# Nanobody mutations against a Nocardiaceae PqqD family protein

The target is a PqqD family protein from Nocardiaceae.

Target sequence: MQLRSQDLAVSQLDDETVLLDLRKSSYISIKGSGVELVRLLSDNRSETDLVSALVAKFDVGEAQAATDVRQFLDGMRDRGLLDE

Starting nanobody, numbered sequentially along the chain: QVQLVESGGGLVQAGGSLRLSCAASGNLGSVNIYGWYRQTPGSQRELVATIYSRYGNFAGNTNYVDSVKGRFTISGDNAKNTVYLQMSSLKPEDTAVYYCNLEEREEGARFSFDYWGQGTQVTVSS

Predicted complex (target, then binder):
Amino acid sequence: MQLRSQDLAVSQLDDETVLLDLRKSSYISIKGSGVELVRLLSDNRSETDLVSALVAKFDVGEAQAATDVRQFLDGMRDRGLLDE
Amino acid sequence: QVQLVESGGGLVQAGGSLRLSCAASGNLGSVNIYGWYRQTPGSQRELVATIYSRYGNFAGNTNYVDSVKGRFTISGDNAKNTVYLQMSSLKPEDTAVYYCNLEEREEGARFSFDYWGQGTQVTVSS
Repeated sequence: MQLRSQDLAVSQLDDETVLLDLRKSSYISIKGSGVELVRLLSDNRSETDLVSALVAKFDVGEAQAATDVRQFLDGMRDRGLLDE
Repeated sequence: QVQLVESGGGLVQAGGSLRLSCAASGNLGSVNIYGWYRQTPGSQRELVATIYSRYGNFAGNTNYVDSVKGRFTISGDNAKNTVYLQMSSLKPEDTAVYYCNLEEREEGARFSFDYWGQGTQVTVSS
């Protein structure tokens, strides 16, 4: 899975990532661990890749990282922001 | 998808009152922080007030910037997913575009999604 390649502009700021959804003429700001997850999803990644990255970068256990990744991906899917 | 619809802006004389509304629709997370921000030309957006909501219930956890304390009140309507900014004793320096912000997350999540409305103009004449 990866970020939607079409009609989506990404801007990386210090502690947030801004996604401009050109289909809806709206934007979303992502904060926290989601900044790293969006960065990784510039390439095709598995859910396991994302979990491992959160465990490696943040002081978080694997179970919590897995929950965060699942909830984040569901949020991205609900918004039509993923290519799978 | 989440959408924010702002209303209630306009022209008012100093000392007057306005009530801004921000209606949220779509699938909301379990924890939501609504904020009103304002912006004048050539400046960054400034926080005005926030209100906390958990599982669709506004808990009365509110915060205000000092310049509006005692004059502005933020509140929420649980049934409508709508947040209000009651502005009283308005001053010319309150003139700005007012934006609704929603910070949305699931409980315990270490990330959030933030949404912004399109803004509503408030103009306070002297």

All structures and binding effects described here are computed predictions, with no measurements behind them.

## 1. F113R

The predicted effect of F113R is unfavorable for binding. In the template, the best design so far, Phe113 of CDR3 lies against the target's Ile28, Ile30, Phe72, Gly75, Met76 and Arg79, a largely hydrophobic patch between strand and helix. The mutant cannot be placed with confidence. Arginine probably suffers from bringing a positive charge onto this greasy surface, close to Arg79.

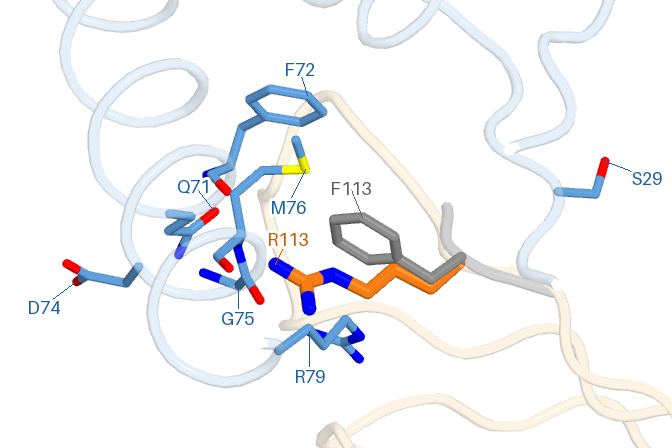
F113R laid onto the template's pose near target Phe72, Met76 and Arg79, with the old side chain gray, the new one orange and target residues blue. Each close-up shows one of several predicted models, with close polar atoms joined by dashes; the text goes by what most predictions agree on, which may be fewer bonds.

## 2. F111N/S112I

The binder bearing F111N/S112I is predicted to underperform the template. In its CDR3, Phe111 rests on the target's helical Asp68, Gln71 and Phe72, while Ser112 hydrogen bonds to target Lys31, backbone to backbone. No reliable pose emerges for the mutant. Losing the ring or adding a branched side chain could each be responsible.

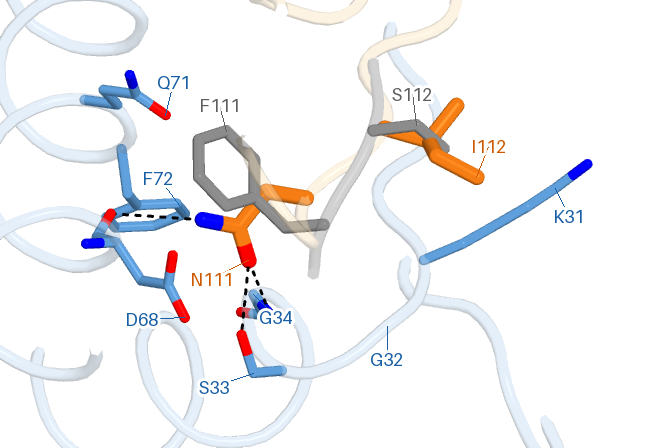
F111N/S112I near target Lys31, Asp68, Gln71 and Phe72.

## 3. S112T/D114Y

When S112T/D114Y is introduced into the template, predicted binding declines. CDR3's Asp114 pairs its backbone with target Ser29, packs against Ser29 and Lys31, and forms a salt bridge to the lysine. Tyrosine gives up the charge and adds bulk, just as threonine adds a branch at 112. The mutant's placement is uncertain, and the two effects cannot be separated.

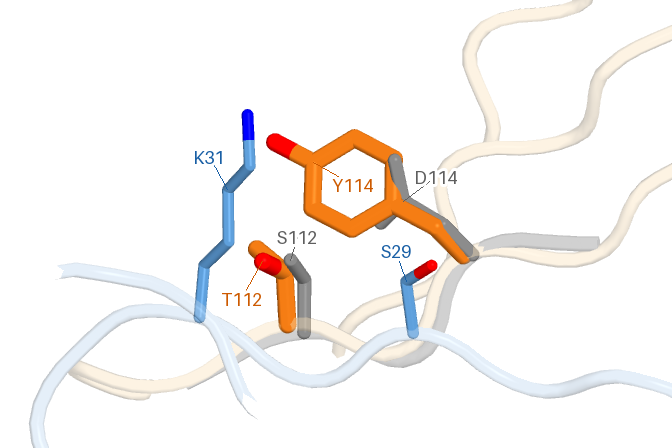
S112T/D114Y beside target Ser29 and Lys31.

## 4. S112E

With S112E, predicted binding moves downward. A glutamate near target Lys31 might seem attractive, yet the mutant finds no convincing pose. Binder Ser112 holds that lysine through the main chain, which glutamate could also do, so the contacts do not explain the loss.

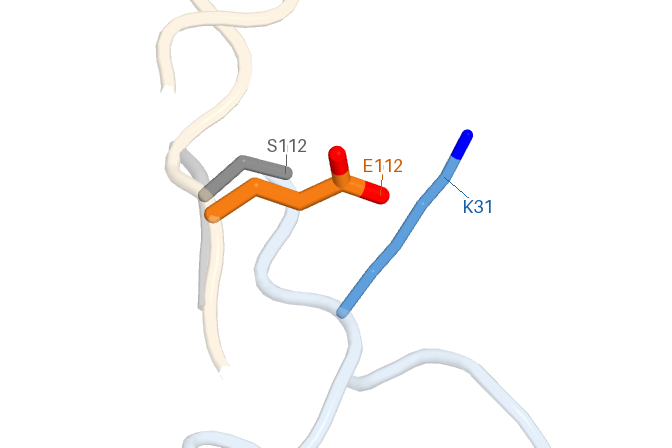
S112E beside target Lys31.

## 5. F111G

The computed call on F111G is worse binding. Glycine removes the binder ring that covers target Asp68, Gln71 and Phe72, and no dependable pose remains. This single mutation shows that position 111 matters, presumably for its packing, though glycine may also loosen the loop.

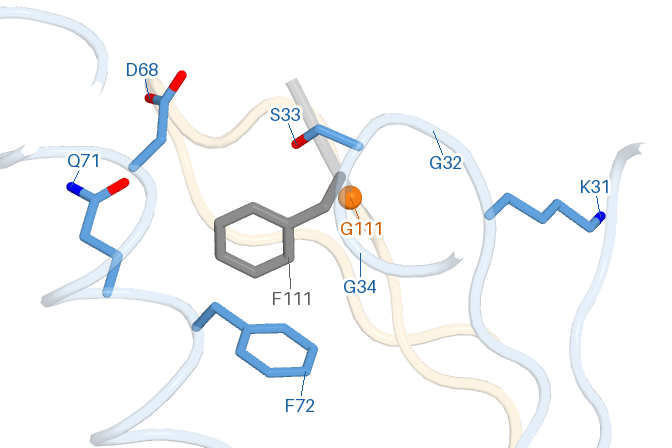
F111G near target Asp68, Gln71 and Phe72.

## 6. R110Y/F111M

R110Y/F111M, placed in the template, shifts predicted binding unfavorably. CDR3's Arg110 hydrogen bonds through its backbone to target Ser33 and leans on Val60. The mutant puts a rigid ring there and a flexible chain in place of binder Phe111. Its position on the target is unresolved, and either mutation could be the cause.

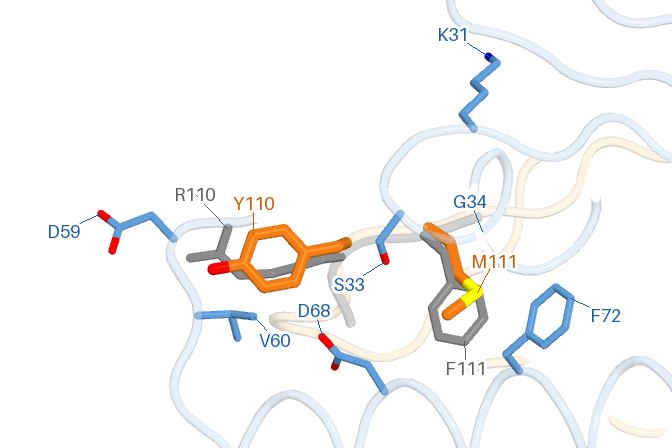
R110Y/F111M near target Ser33, Val60, Asp68 and Phe72.

## 7. R110M

The predicted effect of R110M is strongly favorable. Binder Met110 keeps arginine's backbone bonds to target Ser33 and adds one to Asp68. Where arginine packed only against Val60, methionine also reaches Ser33, Phe58, Gln64 and Asp68. A flexible, uncharged side chain apparently settles better into this partly hydrophobic site. The mutant becomes the template.

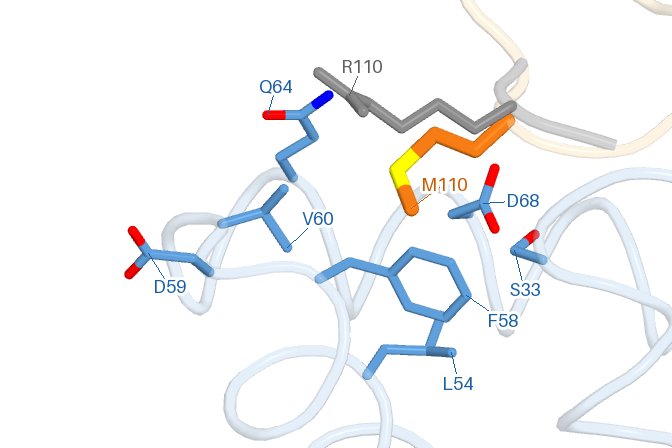
R110M among target Ser33, Phe58, Val60, Gln64 and Asp68.

## 8. F111I/S112A

The binder bearing F111I/S112A is predicted to fall far below the template, and it has no trustworthy pose. Isoleucine is hydrophobic, but lacks the flat face that Phe111 presents to target Asp68, Gln71 and Phe72. Alanine could in principle keep the backbone bond to target Lys31, although losing the serine hydroxyl may also contribute.

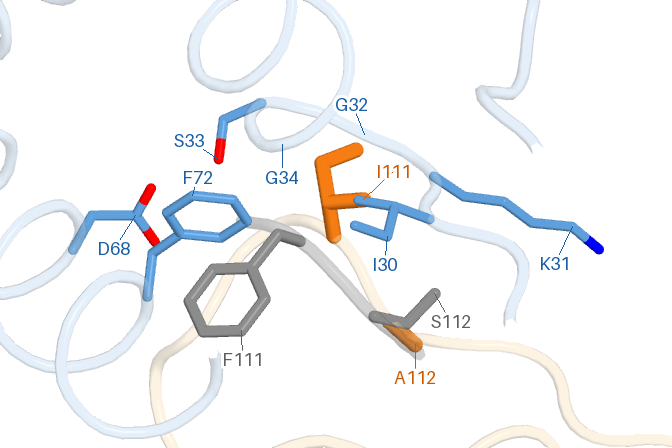
F111I/S112A laid onto the template's pose near target Lys31, Asp68 and Phe72.

## 9. E103R/F113L

When E103R/F113L enters the template, predicted binding declines sharply. CDR3's Glu103 only grazes target Lys31, but arginine would put a like charge near it. Leucine offers less surface than binder Phe113 to the patch around target Ile28, Ile30 and Phe72. With no credible pose for the mutant, both explanations remain open.

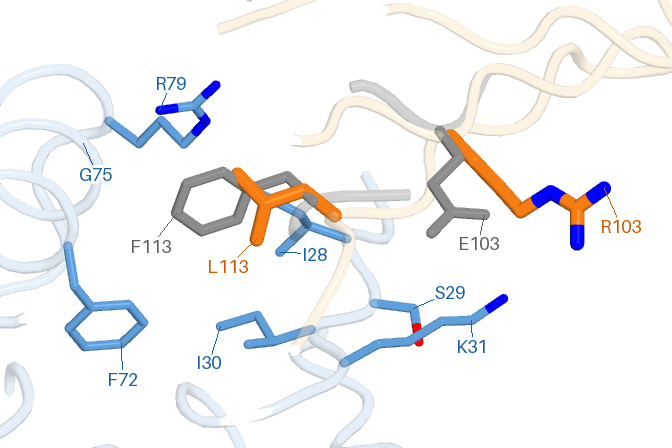
E103R/F113L laid onto the template's pose near target Ile28, Ile30, Lys31 and Phe72.

## 10. S112E/Y115D

With S112E/Y115D, predicted binding heads steeply downward, and the mutant cannot be positioned reliably. CDR3's Tyr115 packs against target Ile28 and hydrogen bonds to Arg79. Aspartate may be too short to reach that arginine, but S112E was already unfavorable alone, so this says little about position 115.

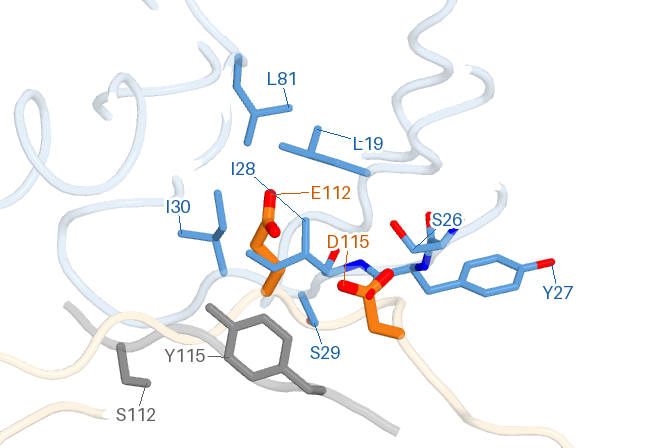
S112E/Y115D laid onto the template's pose near target Tyr27, Ile28, Ser29 and Ile30.

## 11. Y52V/D114S

The computed call on Y52V/D114S is better binding. Position 52, in CDR2, makes no consistent target contact as either residue. Binder Ser114 retains the backbone bond and packing with target Ser29. It gives up aspartate's contacts with Lys31, but binder Glu103 now forms a salt bridge to that lysine.

Asp114 also sat close to the target's Glu16, so serine may relieve a repulsion. An indirect contribution from Val52 cannot be excluded. Both mutations pass into the template.

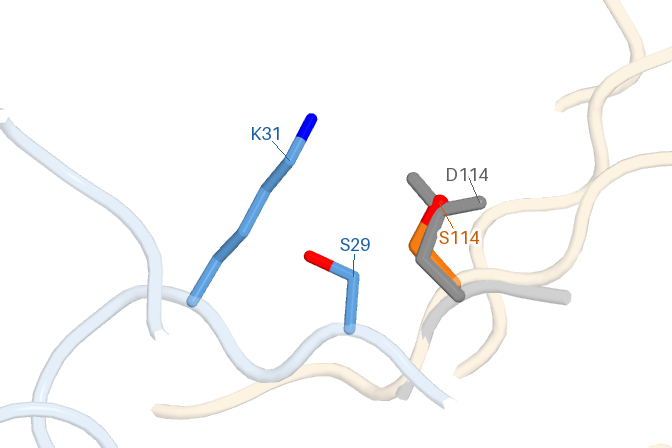
D114S beside target Ser29 and Lys31.

## 12. E103Y/F111R

E103Y/F111R, placed in the template, shifts predicted binding very unfavorably. Tyrosine cannot maintain binder Glu103's salt bridge to target Lys31, and arginine replaces the ring lying on target Asp68, Gln71 and Phe72. No convincing pose results, so any attraction to Asp68 seems insufficient to offset the combined changes.

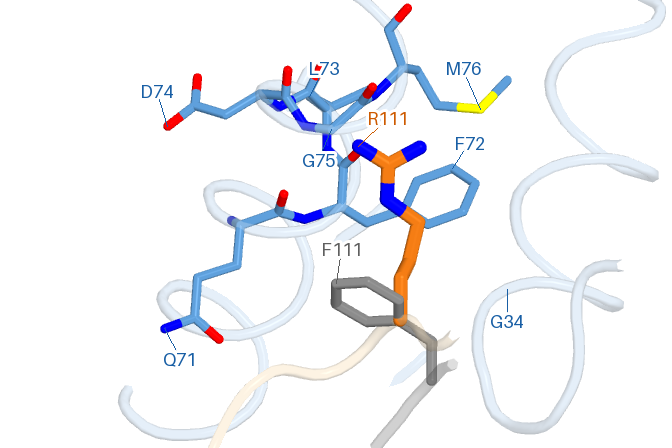
F111R laid onto the template's pose near target Gln71, Phe72 and Gly75.

## 13. E103G/S112R

The predicted effect of E103G/S112R is strongly unfavorable. Binder Gly103 loses the salt bridge to target Lys31 and makes no lasting contact. Binder Arg112 keeps the backbone bond to Lys31 and packs against it, bringing like charges together. The pose shifts, and binder Met110 loses touch with target Phe58. Exchanging attraction for repulsion at Lys31 is a plausible cause.

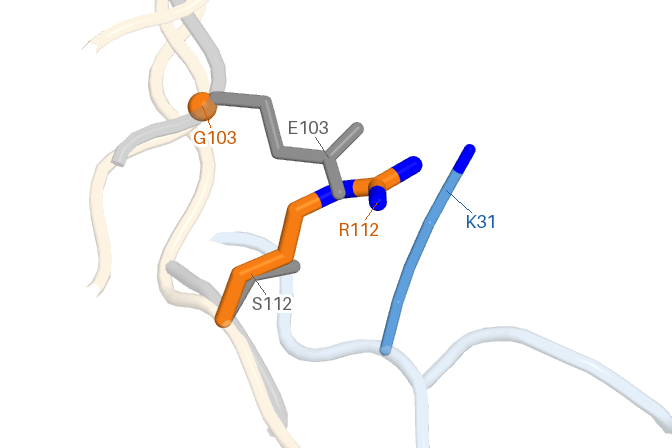
E103G/S112R beside target Lys31.

## 14. M110R/F111N

The binder bearing M110R/F111N is predicted to underperform the template by a wide margin, with no well-defined pose. Restoring arginine undoes the favorable methionine, which reached target Phe58 and Gln64, while asparagine removes the neighboring ring from target Phe72. Both changes probably cost packing.

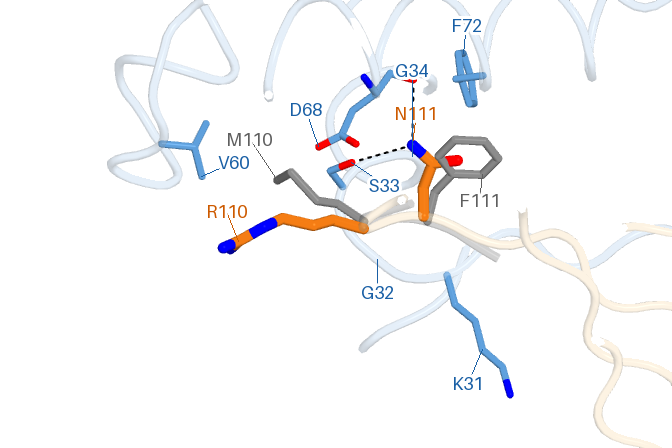
M110R/F111N near target Ser33, Val60, Asp68 and Phe72.

## 15. F111H/Y115Q

When F111H/Y115Q is introduced into the template, predicted binding improves. Binder His111 preserves the packing on target Asp68, Gln71 and Phe72 and adds a hydrogen bond to Asp68. A flat ring with a polar edge seems well matched to this mixed acidic and aromatic surface. Binder Gln115 gives up tyrosine's contact with target Ile28 but still hydrogen bonds to Arg79.

Elsewhere, the framework's Gln1 gains a hydrogen bond to target Lys24, and binder Glu103 loses its salt bridge to Lys31, which therefore appears dispensable. Neither mutation is tested alone, and both join the template.

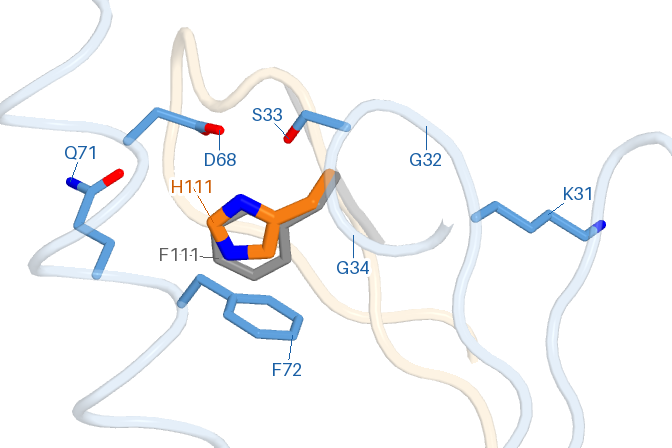
F111H near target Asp68, Gln71 and Phe72.

## 16. H111V/S114M

With H111V/S114M, predicted binding drops far downward. Valine has neither histidine's ring nor a way to make its side-chain hydrogen bond to target Asp68. Methionine adds bulk where binder Ser114 pairs its backbone with target Ser29. The mutant has no secure pose, so the loss cannot be apportioned, and the template stays unchanged.

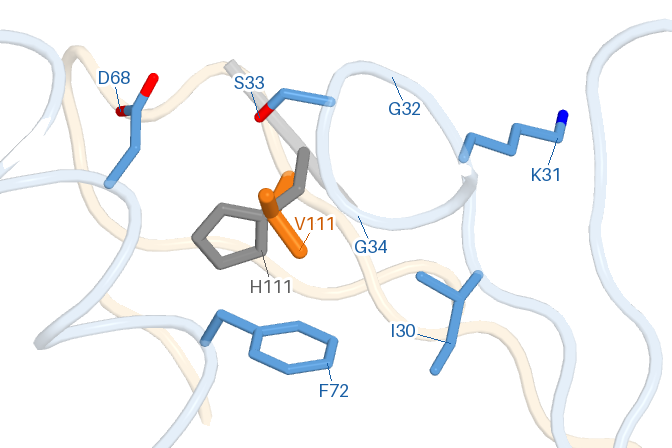
H111V near target Ile30, Asp68 and Phe72.

## The best design and what the target wants

The best design carries Y52V/R110M/F111H/D114S/Y115Q. It is predicted to bind far better than the starting nanobody, with moderate confidence in the modelled interface.

Final sequence: QVQLVESGGGLVQAGGSLRLSCAASGNLGSVNIYGWYRQTPGSQRELVATIVSRYGNFAGNTNYVDSVKGRFTISGDNAKNTVYLQMSSLKPEDTAVYYCNLEEREEGAMHSFSQWGQGTQVTVSS

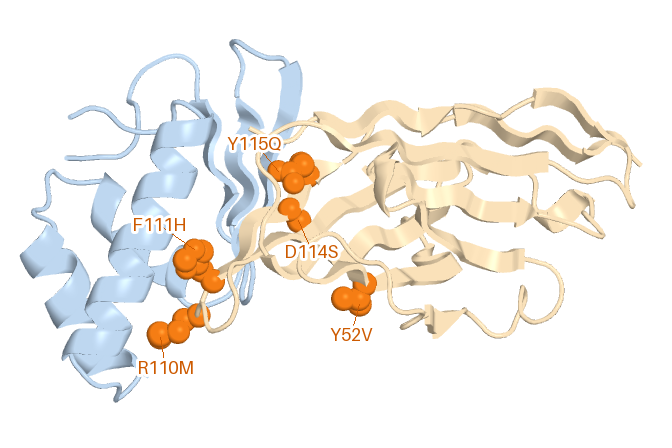
The whole final complex, with the target pale blue, the binder pale orange and side chains that differ from the start as orange spheres.

The predictions favor a CDR3 that runs along the target's strand, with the backbones of binder residues 110, 112 and 114 bonded to target Ser33, Lys31 and Ser29. Side chains then cover the adjoining surface. Methionine at 110, reaching target Phe58 and Val60, is the one gain traced to a single mutation. Position 111 appears to need a flat ring, phenylalanine or histidine, against target Asp68, Gln71 and Phe72. Phenylalanine remains the choice at 113, over target Ile28, Ile30, Phe72 and Met76.

Serine is favored at binder positions 112 and 114, and a hydrogen-bonding residue such as glutamine or tyrosine at 115, facing target Arg79. Around this core, the model retains binder Glu104 in a salt bridge with Arg79, Glu106 against Gln71, Gln1 at Lys24 and Asp78, and Trp116 on Tyr27, though none of these binder positions is varied.

The predictions argue against glycine at 111, glutamate at 112 and arginine at 113, each unfavorable alone. More tentatively, since the evidence comes from paired mutations, they discourage other nonaromatic residues at 111, bulky ones at 114 and positive charge next to the target's Lys31.